Biochemist: The target is a TetR/AcrR family transcriptional regulator from Lactobacillaceae: MNQREQRKKATIARILAAAQTLFMTNGYASVTTRMIAEASNVQQPLLYHYFGTKEKLYLAVVMQVSDTMAAKIASAQTGSGSLAAKVNHLGHVLTDDNDMNLQMVIHDIANLKASARGRVFKAWQDSLLAPLDRFFAGFQSELLEAYQPREVTLYFLNVLAVYLRPANTAENGGFQQQLPLDRALQMFCTGVSRTEEEK

The starting minibinder is: SSFWDSLTPEEQKEYLLAIEIAIKMFLTYLKWKANGGKGDDDDEDDFDWSEVSDGKTDAEYFEDMLLFLLWLAAFA

Modelled complex:
Amino acid sequence: MNQREQRKKATIARILAAAQTLFMTNGYASVTTRMIAEASNVQQPLLYHYFGTKEKLYLAVVMQVSDTMAAKIASAQTGSGSLAAKVNHLGHVLTDDNDMNLQMVIHDIANLKASARGRVFKAWQDSLLAPLDRFFAGFQSELLEAYQPREVTLYFLNVLAVYLRPANTAENGGFQQQLPLDRALQMFCTGVSRTEEEK
Amino acid sequence: SSFWDSLTPEEQKEYLLAIEIAIKMFLTYLKWKANGGKGDDDDEDDFDWSEVSDGKTDAEYFEDMLLFLLWLAAFA
Repeated sequence: MNQREQRKKATIARILAAAQTLFMTNGYASVTTRMIAEASNVQQPLLYHYFGTKEKLYLAVVMQVSDTMAAKIASAQTGSGSLAAKVNHLGHVLTDDNDMNLQMVIHDIANLKASARGRVFKAWQDSLLAPLDRFFAGFQSELLEAYQPREVTLYFLNVLAVYLRPANTAENGGFQQQLPLDRALQMFCTGVSRTEEEK
Repeated sequence: SSFWDSLTPEEQKEYLLAIEIAIKMFLTYLKWKANGGKGDDDDEDDFDWSEVSDGKTDAEYFEDMLLFLLWLAAFA
């Protein structure tokens, strides 16, 4: 890669980083390309040259966040440790280090054209569902025979949903005080795992 | 139903938005399919819906779209 390509790549990375922060803080509709250009220290014409439209830039941000999420899920699968330890780690990675503003995503999608909605839908399938399916499939010998990896994935996401909601960070909400994430993940693992007698 | 009645008006609005978007996405898919796997002429970023539809019936695709959007609506 020559110096011109390295500078272009660095500029694209700065624009994407600024755009990610702005979109995930303010929501798609509230962010302008001027705001992104100012935050990334580039002129608007250069931003349009690299990305075309605000919508294409938003999609690039979604793909970058999705790729990071898929990598986190894949990384949780590797190394030593029990299924319970890896599931606990994965649950914390997805809830503690969440790069998506899930509270705004439905409204962001509402503002996209049809092709862009399709790309976001594909990203969810490729970067969340499929990696989780592979994660649980890698532990199939430890899972109850009755459960398919997809079923375990959907159950896992359903368990996590409470801990991904913004209201669940408030002490006044009460739910996390009554059922901490670690306990919920332990209950999940017990519910889907073979007993010693079934092995 | 008791689940629907347990929601605040704000939560109900988010689930209704999810259903609306799912229907719009599904109608776009059906139009794409009826058009021989091609998008509208003025959509520069045509999406190949076969990338998400492989091996599934139309009803299964709608269920997947609805699952995705209802799951997101729970966070709004």

Structural biologist: The structures and binding outcomes here are all computed, with no measurements behind them.

Biochemist: Do the binder mutations p.Asp64Leu and p.Trp71Tyr together favour or disfavour binding?

Structural biologist: They strongly disfavour predicted binding relative to the start. In binder helix 4, Trp71 rests against target Leu128, Leu157 and Leu164, while Asp64 only grazes the target. Tyrosine may cover those leucines less well, but the variant has no reliable pose to inspect.

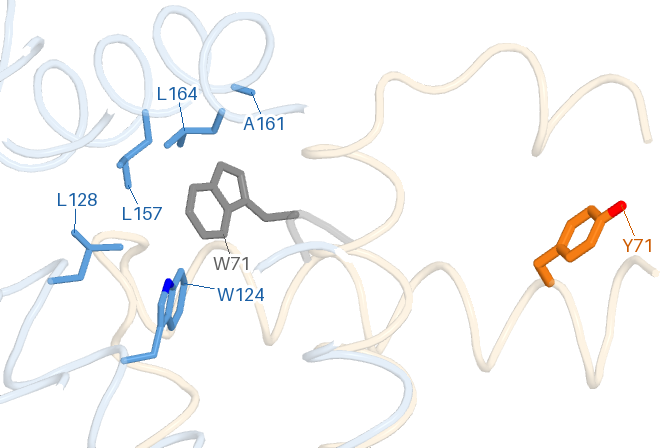
Mutation p.Trp71Tyr is overlaid on the earlier pose, old side chain gray and new orange, with target Leu128, Leu157 and Leu164 in blue. In every panel, a dashed line is a polar contact in that particular model; the description keeps to bonds found in a majority of the models.

Biochemist: Does the variant with p.Phe47Asn and p.Glu51Asp lose affinity?

Structural biologist: Yes, predicted affinity falls far below the start, and docking becomes uncertain. Binder loop residue Phe47 originally lies across target Ser115, Gly118, Arg119 and Lys122, and binder Glu51 forms a salt bridge with that lysine. The smaller replacements may sacrifice both packing and reach.

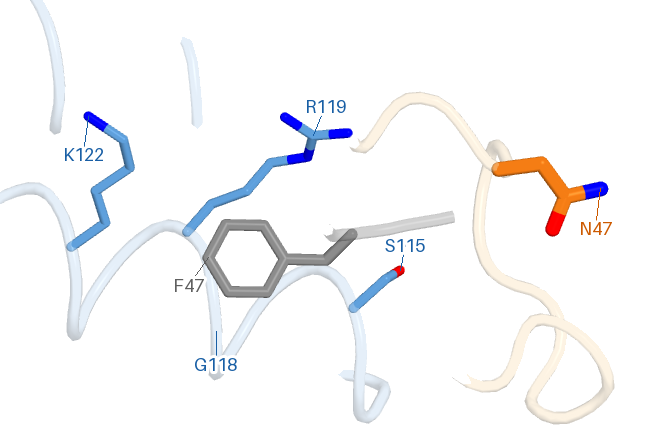
Mutation p.Phe47Asn is laid onto the earlier pose beside target Ser115, Gly118, Arg119 and Lys122.

Biochemist: Is p.Glu51Asp with p.Ala74Glu a gain-of-affinity combination?

Structural biologist: No, it sharply reduces modelled affinity, leaving no trustworthy pose. In the start, the backbone of binder Ala74 hydrogen-bonds to target Arg165. A glutamate near arginine sounds attractive, but its effect cannot be separated from shortening binder Glu51.

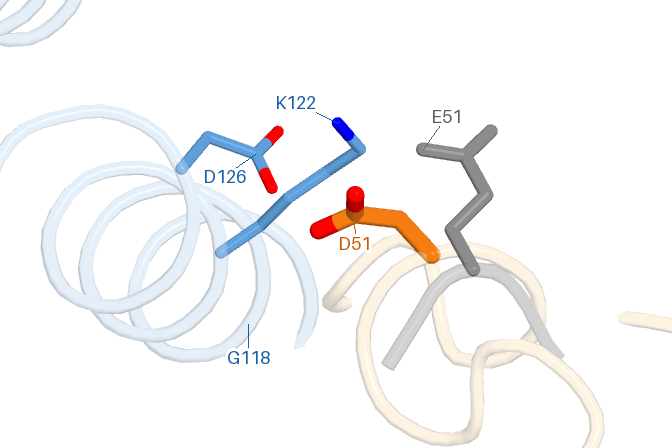
Mutation p.Glu51Asp is overlaid on the earlier pose near target Gly118, Lys122 and Asp126.

Biochemist: What happens to binding with p.Glu51Phe alone?

Structural biologist: It is predicted to get much weaker than the start. Phenylalanine in binder helix 3 cannot keep the salt bridge to target Lys122, and a bulky ring may suit this polar spot poorly. Without a dependable pose, that remains an inference.

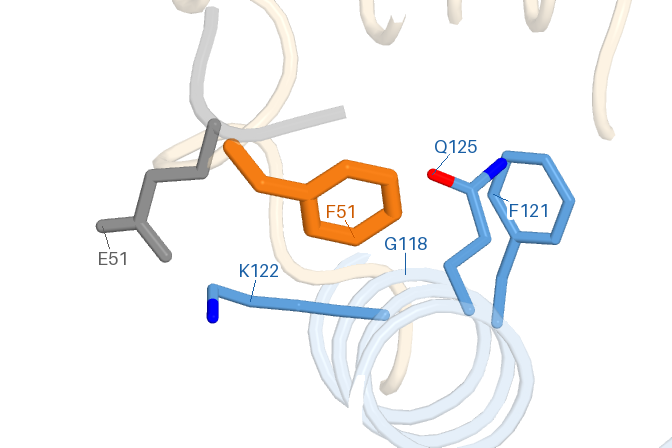
Mutation p.Glu51Phe is placed on the earlier pose beside target Phe121, Lys122 and Gln125.

Biochemist: Is complex formation favoured or disfavoured by p.Lys24Glu?

Structural biologist: Favoured, in the prediction, so this becomes the current lead. Lys24 in binder helix 2 only brushes target Arg117, whereas glutamate forms a salt bridge with it. Swapping a like charge for an opposite one probably explains the gain, although binder Trp71 loses contact with target Leu157.

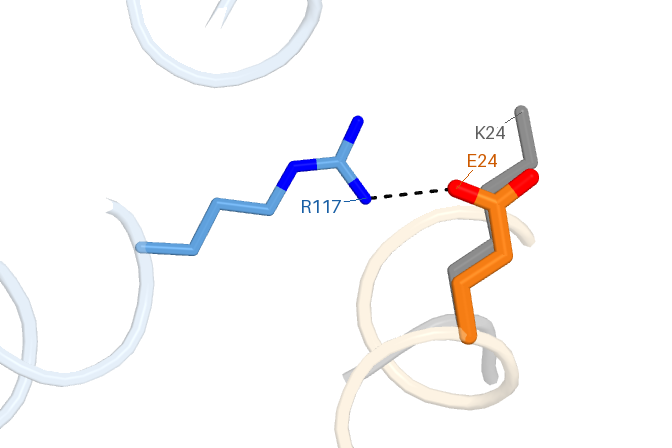
Mutation p.Lys24Glu is shown with target Arg117.

Biochemist: On that lead, do p.Leu17Lys and p.Phe47Leu favour or disfavour binding?

Structural biologist: They disfavour predicted binding. Binder residue 17 trades hydrophobic contact with target Ile106 for packing and a hydrogen bond at His107. Target Lys122 loses its contact with binder residue 47 and its salt bridge to binder Glu51. The new hydrogen bond apparently cannot compensate.

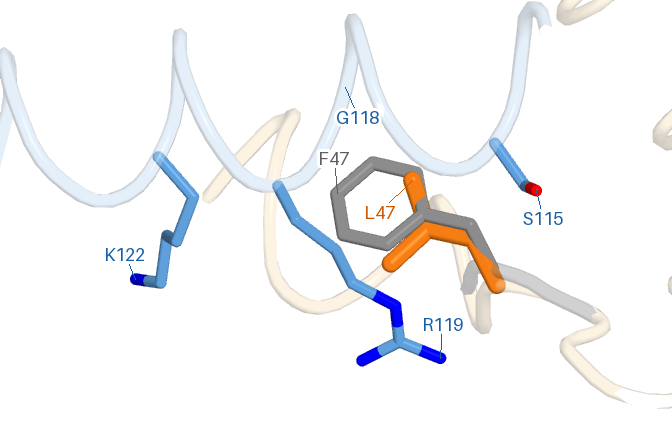
Mutation p.Phe47Leu appears with target Ser115, Gly118, Arg119 and Lys122.

Biochemist: Does the variant with p.Glu44Asp and p.Val52Asp lose affinity?

Structural biologist: Yes, computed affinity drops below the current lead. Binder Asp44 gains contact with target Lys56. Binder Asp52 forms a salt bridge with target Lys122, but gives up valine's contact with target Phe121 and sits near the negatively charged target Asp126. Lost packing and repulsion may outweigh the gains.

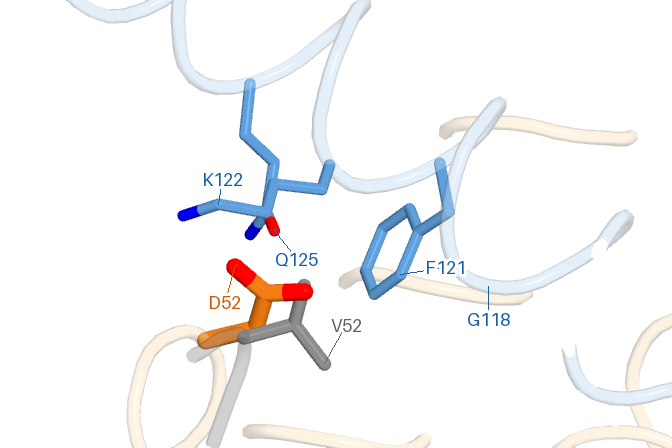
Mutation p.Val52Asp is shown among target Phe121, Lys122 and Gln125.

Biochemist: Do p.Ile21Met, p.Phe47Leu, p.Met65Phe and p.Leu69Trp bring a gain of affinity?

Structural biologist: No, predicted affinity falls steeply, with no convincing placement. In the current lead, binder Ile21 and Leu69 meet target Ile106 and Ile109, and binder Met65 meets target Phe121. Larger rings might crowd this hydrophobic patch, though no single mutation can be blamed.

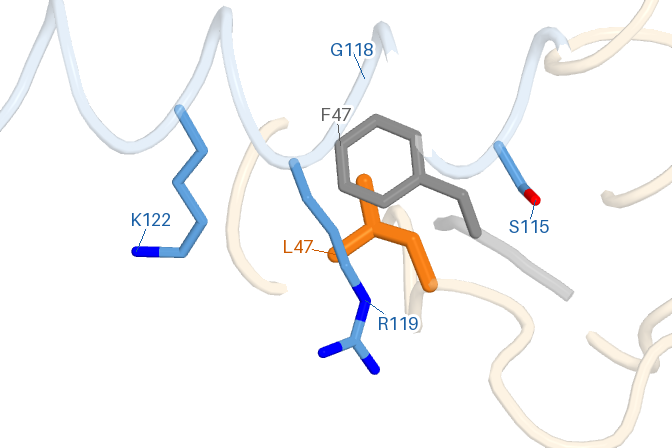
Mutation p.Phe47Leu is drawn beside target Ser115, Gly118, Arg119 and Lys122.

Biochemist: What happens if we go with p.Leu17Met, p.Asp43Phe, p.Val52Pro and p.Ala76Val?

Structural biologist: Modelled binding gets far weaker, and the pose is unresolved. Phenylalanine lacks the polar group that binder Asp43 offers its hydrogen-bond partner, target Ser115, and proline may distort binder helix 3. The changes at binder Leu17 and Ala76, both near target Ile106, have unclear effects.

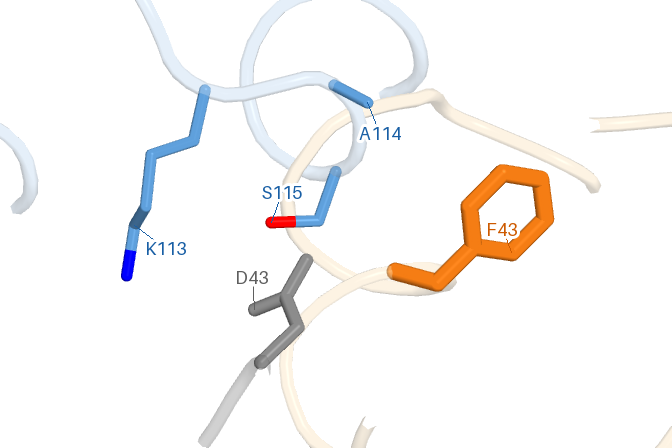
Mutation p.Asp43Phe is overlaid on the earlier pose near target Lys113, Ala114 and Ser115.

Biochemist: Is complex formation favoured or disfavoured by p.Met25Asp with p.Glu51Asn?

Structural biologist: It is predicted to be favoured, and both join p.Lys24Glu in the current lead. Binder Met25 touches target Arg117 and Phe121; aspartate leaves Phe121, meets target Ala114 and adds a salt bridge to Arg117. Binder Asn51 replaces the salt bridge to target Lys122 with a backbone hydrogen bond. More negative charge around Arg117 plausibly helps, but neither mutation is tested alone.

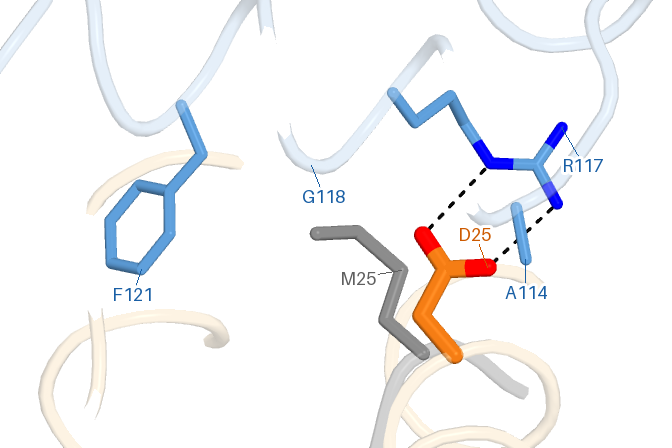
Mutation p.Met25Asp appears with target Ala114, Arg117 and Phe121.

Biochemist: Do p.Glu14Leu, p.Asp25Glu, p.Phe47Pro and p.Leu69Val favour or disfavour binding?

Structural biologist: They heavily disfavour computed binding. Binder Glu25 keeps the salt bridge to target Arg117, and binder Val69 meets target Ile106. However, binder Leu14 loses the hydrogen bond to target His107, and binder Pro47 keeps target Ser115 while losing Gly118 and Arg119. The reduced loop packing may contribute.

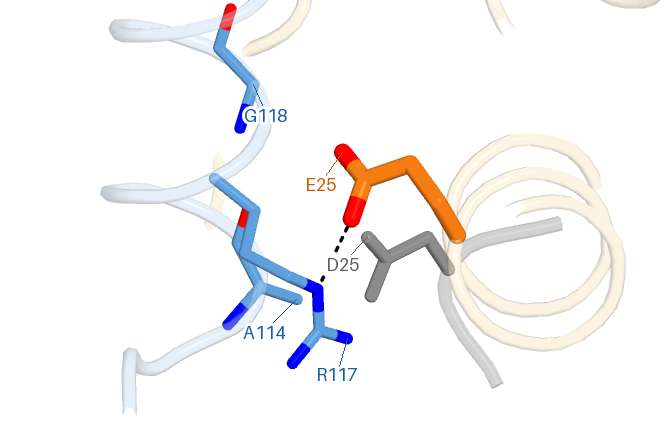
Mutation p.Asp25Glu is shown with target Ala114, Arg117 and Gly118.

Biochemist: Does the variant with p.Glu14Thr, p.Asp46Pro, p.Leu67Phe and p.Phe75Val lose affinity?

Structural biologist: No, it gains predicted affinity, and all four enter the current lead. Where binder Leu67 has no persistent contact in the preceding lead, phenylalanine reaches target Trp124, Leu154, Leu157 and Asn158. Binder Pro46 adds a backbone hydrogen bond to target Arg119. Binder Thr14 touches target His107 without the hydrogen bond, and binder Val75 retains target Leu102, Ala161 and Leu164 but releases Arg165, which pairs with binder Glu11. The added aromatic packing is a plausible contributor, though the credit belongs to the set.

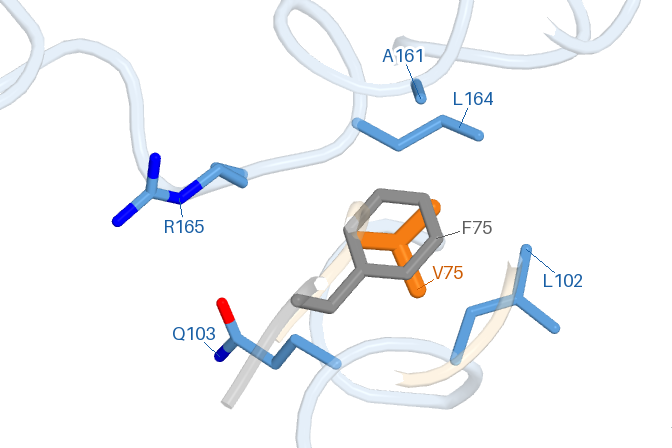
Mutation p.Phe75Val is drawn among target Leu102, Ala161, Leu164 and Arg165.

Biochemist: Is p.Phe68Ile with p.Leu72Ala a gain-of-affinity pair?

Structural biologist: No, it reduces expected affinity. Binder residue 68 keeps target Phe121 and Trp124 while exchanging Val120 for Leu129. Binder residue 72 loses target Val105, and binder Phe67 loses target Trp124. Smaller side chains probably fill this hydrophobic surface less completely.

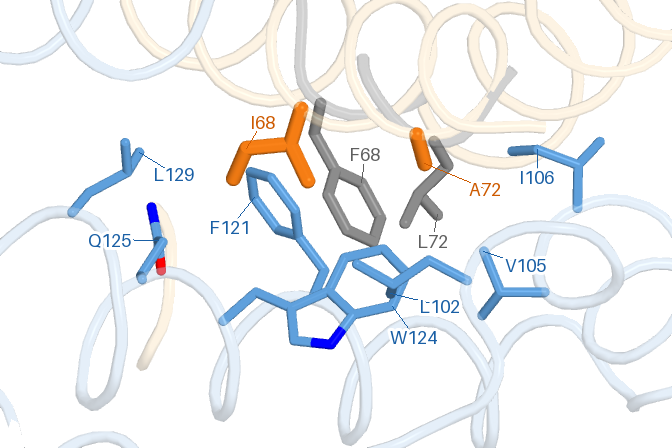
Mutations p.Phe68Ile and p.Leu72Ala appear with target Val105, Ile106, Phe121, Trp124 and Leu129.

Biochemist: What happens to binding with p.Asp43Ser, p.Lys56Glu, p.Phe68Val and p.Trp71Tyr?

Structural biologist: It is predicted to weaken greatly, and no credible pose emerges. Serine cannot keep binder Asp43's salt bridge to target Lys113, and shrinking binder Phe68 and Trp71 probably loosens packing around target Trp124. Binder Lys56 has only a glancing contact to lose.

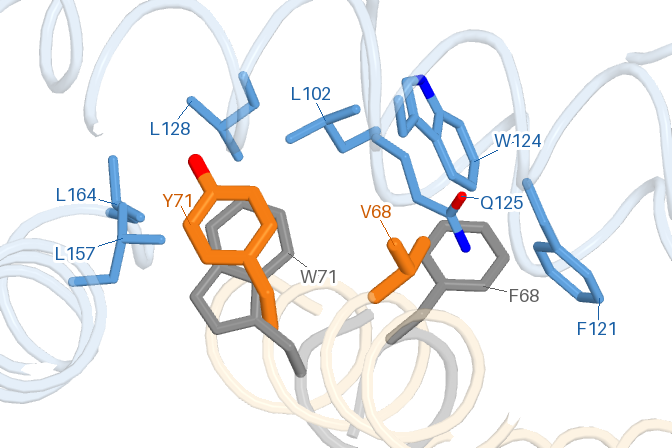
Mutations p.Trp71Tyr and p.Phe68Val are shown with target Phe121, Trp124, Leu128 and Leu157.

Biochemist: Is complex formation favoured or disfavoured by p.Asp25Glu, p.Asp43Tyr, p.Asp64Leu and p.Phe68Val?

Structural biologist: Strongly disfavoured, according to the prediction. This again removes the acid facing target Lys113 and the ring against target Val120, Phe121 and Trp124. Either could matter, but the pose is too uncertain to separate them from the other mutations.

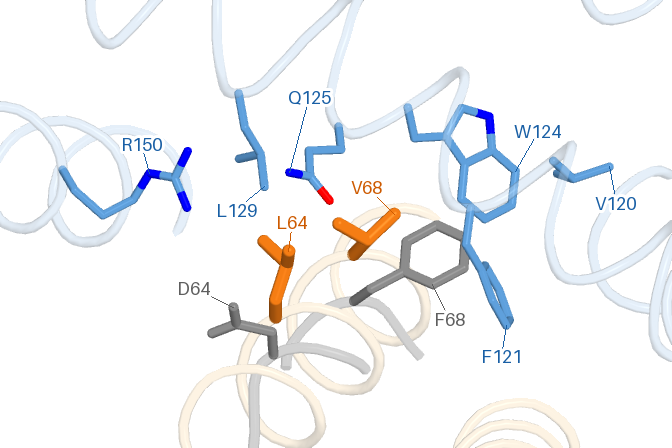
Mutations p.Phe68Val and p.Asp64Leu appear beside target Val120, Phe121, Trp124 and Arg150.

Biochemist: Does p.Trp71Met favour or disfavour binding?

Structural biologist: It disfavours predicted binding by a wide margin. In the current lead, binder Trp71 nestles among target Trp124, Leu128, Leu157 and Leu164 and hydrogen-bonds to the Leu157 backbone. Methionine contacts target Asn158 instead, the binder shifts, and its Asp43 loses target Lys113 and Ser115. This lone mutation suggests that the broad indole ring anchors the pose.

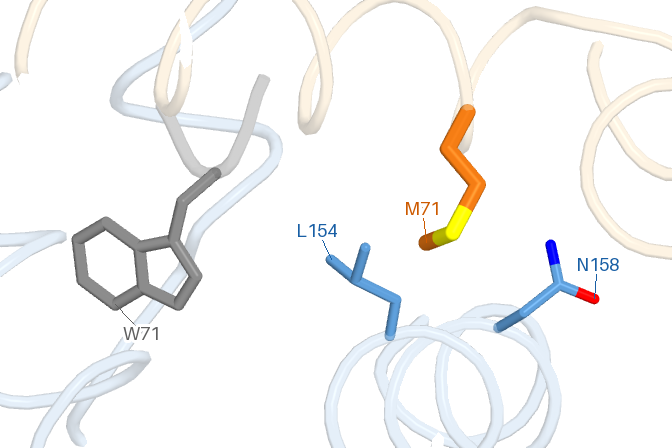
Mutation p.Trp71Met is shown near target Leu154 and Asn158, with the old binder laid onto the new pose.

Biochemist: Which design ranks best overall?

Structural biologist: The one carrying p.Glu14Thr, p.Lys24Glu, p.Met25Asp, p.Asp46Pro, p.Glu51Asn, p.Leu67Phe and p.Phe75Val. It has a confidently modelled interface and far better predicted binding than the start: SSFWDSLTPEEQKTYLLAIEIAIEDFLTYLKWKANGGKGDDDDEDPFDWSNVSDGKTDAEYFEDMLFFLLWLAAVA

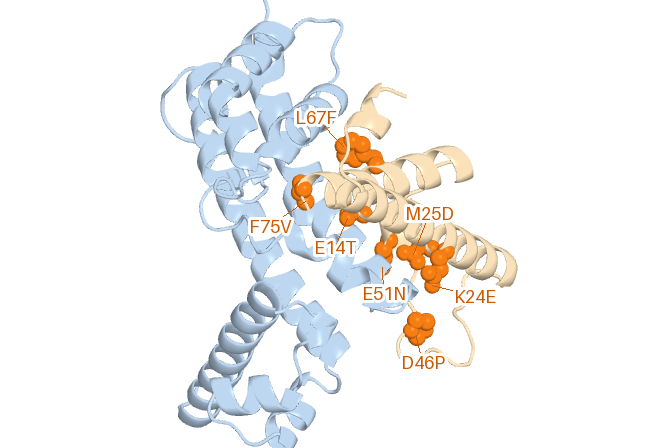
The final complex shows the target in pale blue and the binder in pale orange, with side chains that differ from the start as orange spheres.

Biochemist: What does this target want from a binder?

Structural biologist: The predictions favour a bulky hydrophobic face on binder helix 4, with Phe67, Phe68 and Trp71 around target Trp124, and binder Leu72 against target Val105 and Ile106. They also favour acids at binder positions 24 and 25 facing target Arg117, and at 43 facing target Lys113. Between those helices, they favour an aromatic residue at binder position 47, a polar one such as glutamate or asparagine at 51, and valine at 52.

Single mutations support the preferences at 24, 51 and 71; the rest are inferred from combinations. The predictions argue against shrinking the aromatic anchors, putting phenylalanine at 51, or placing an acid or proline at 52.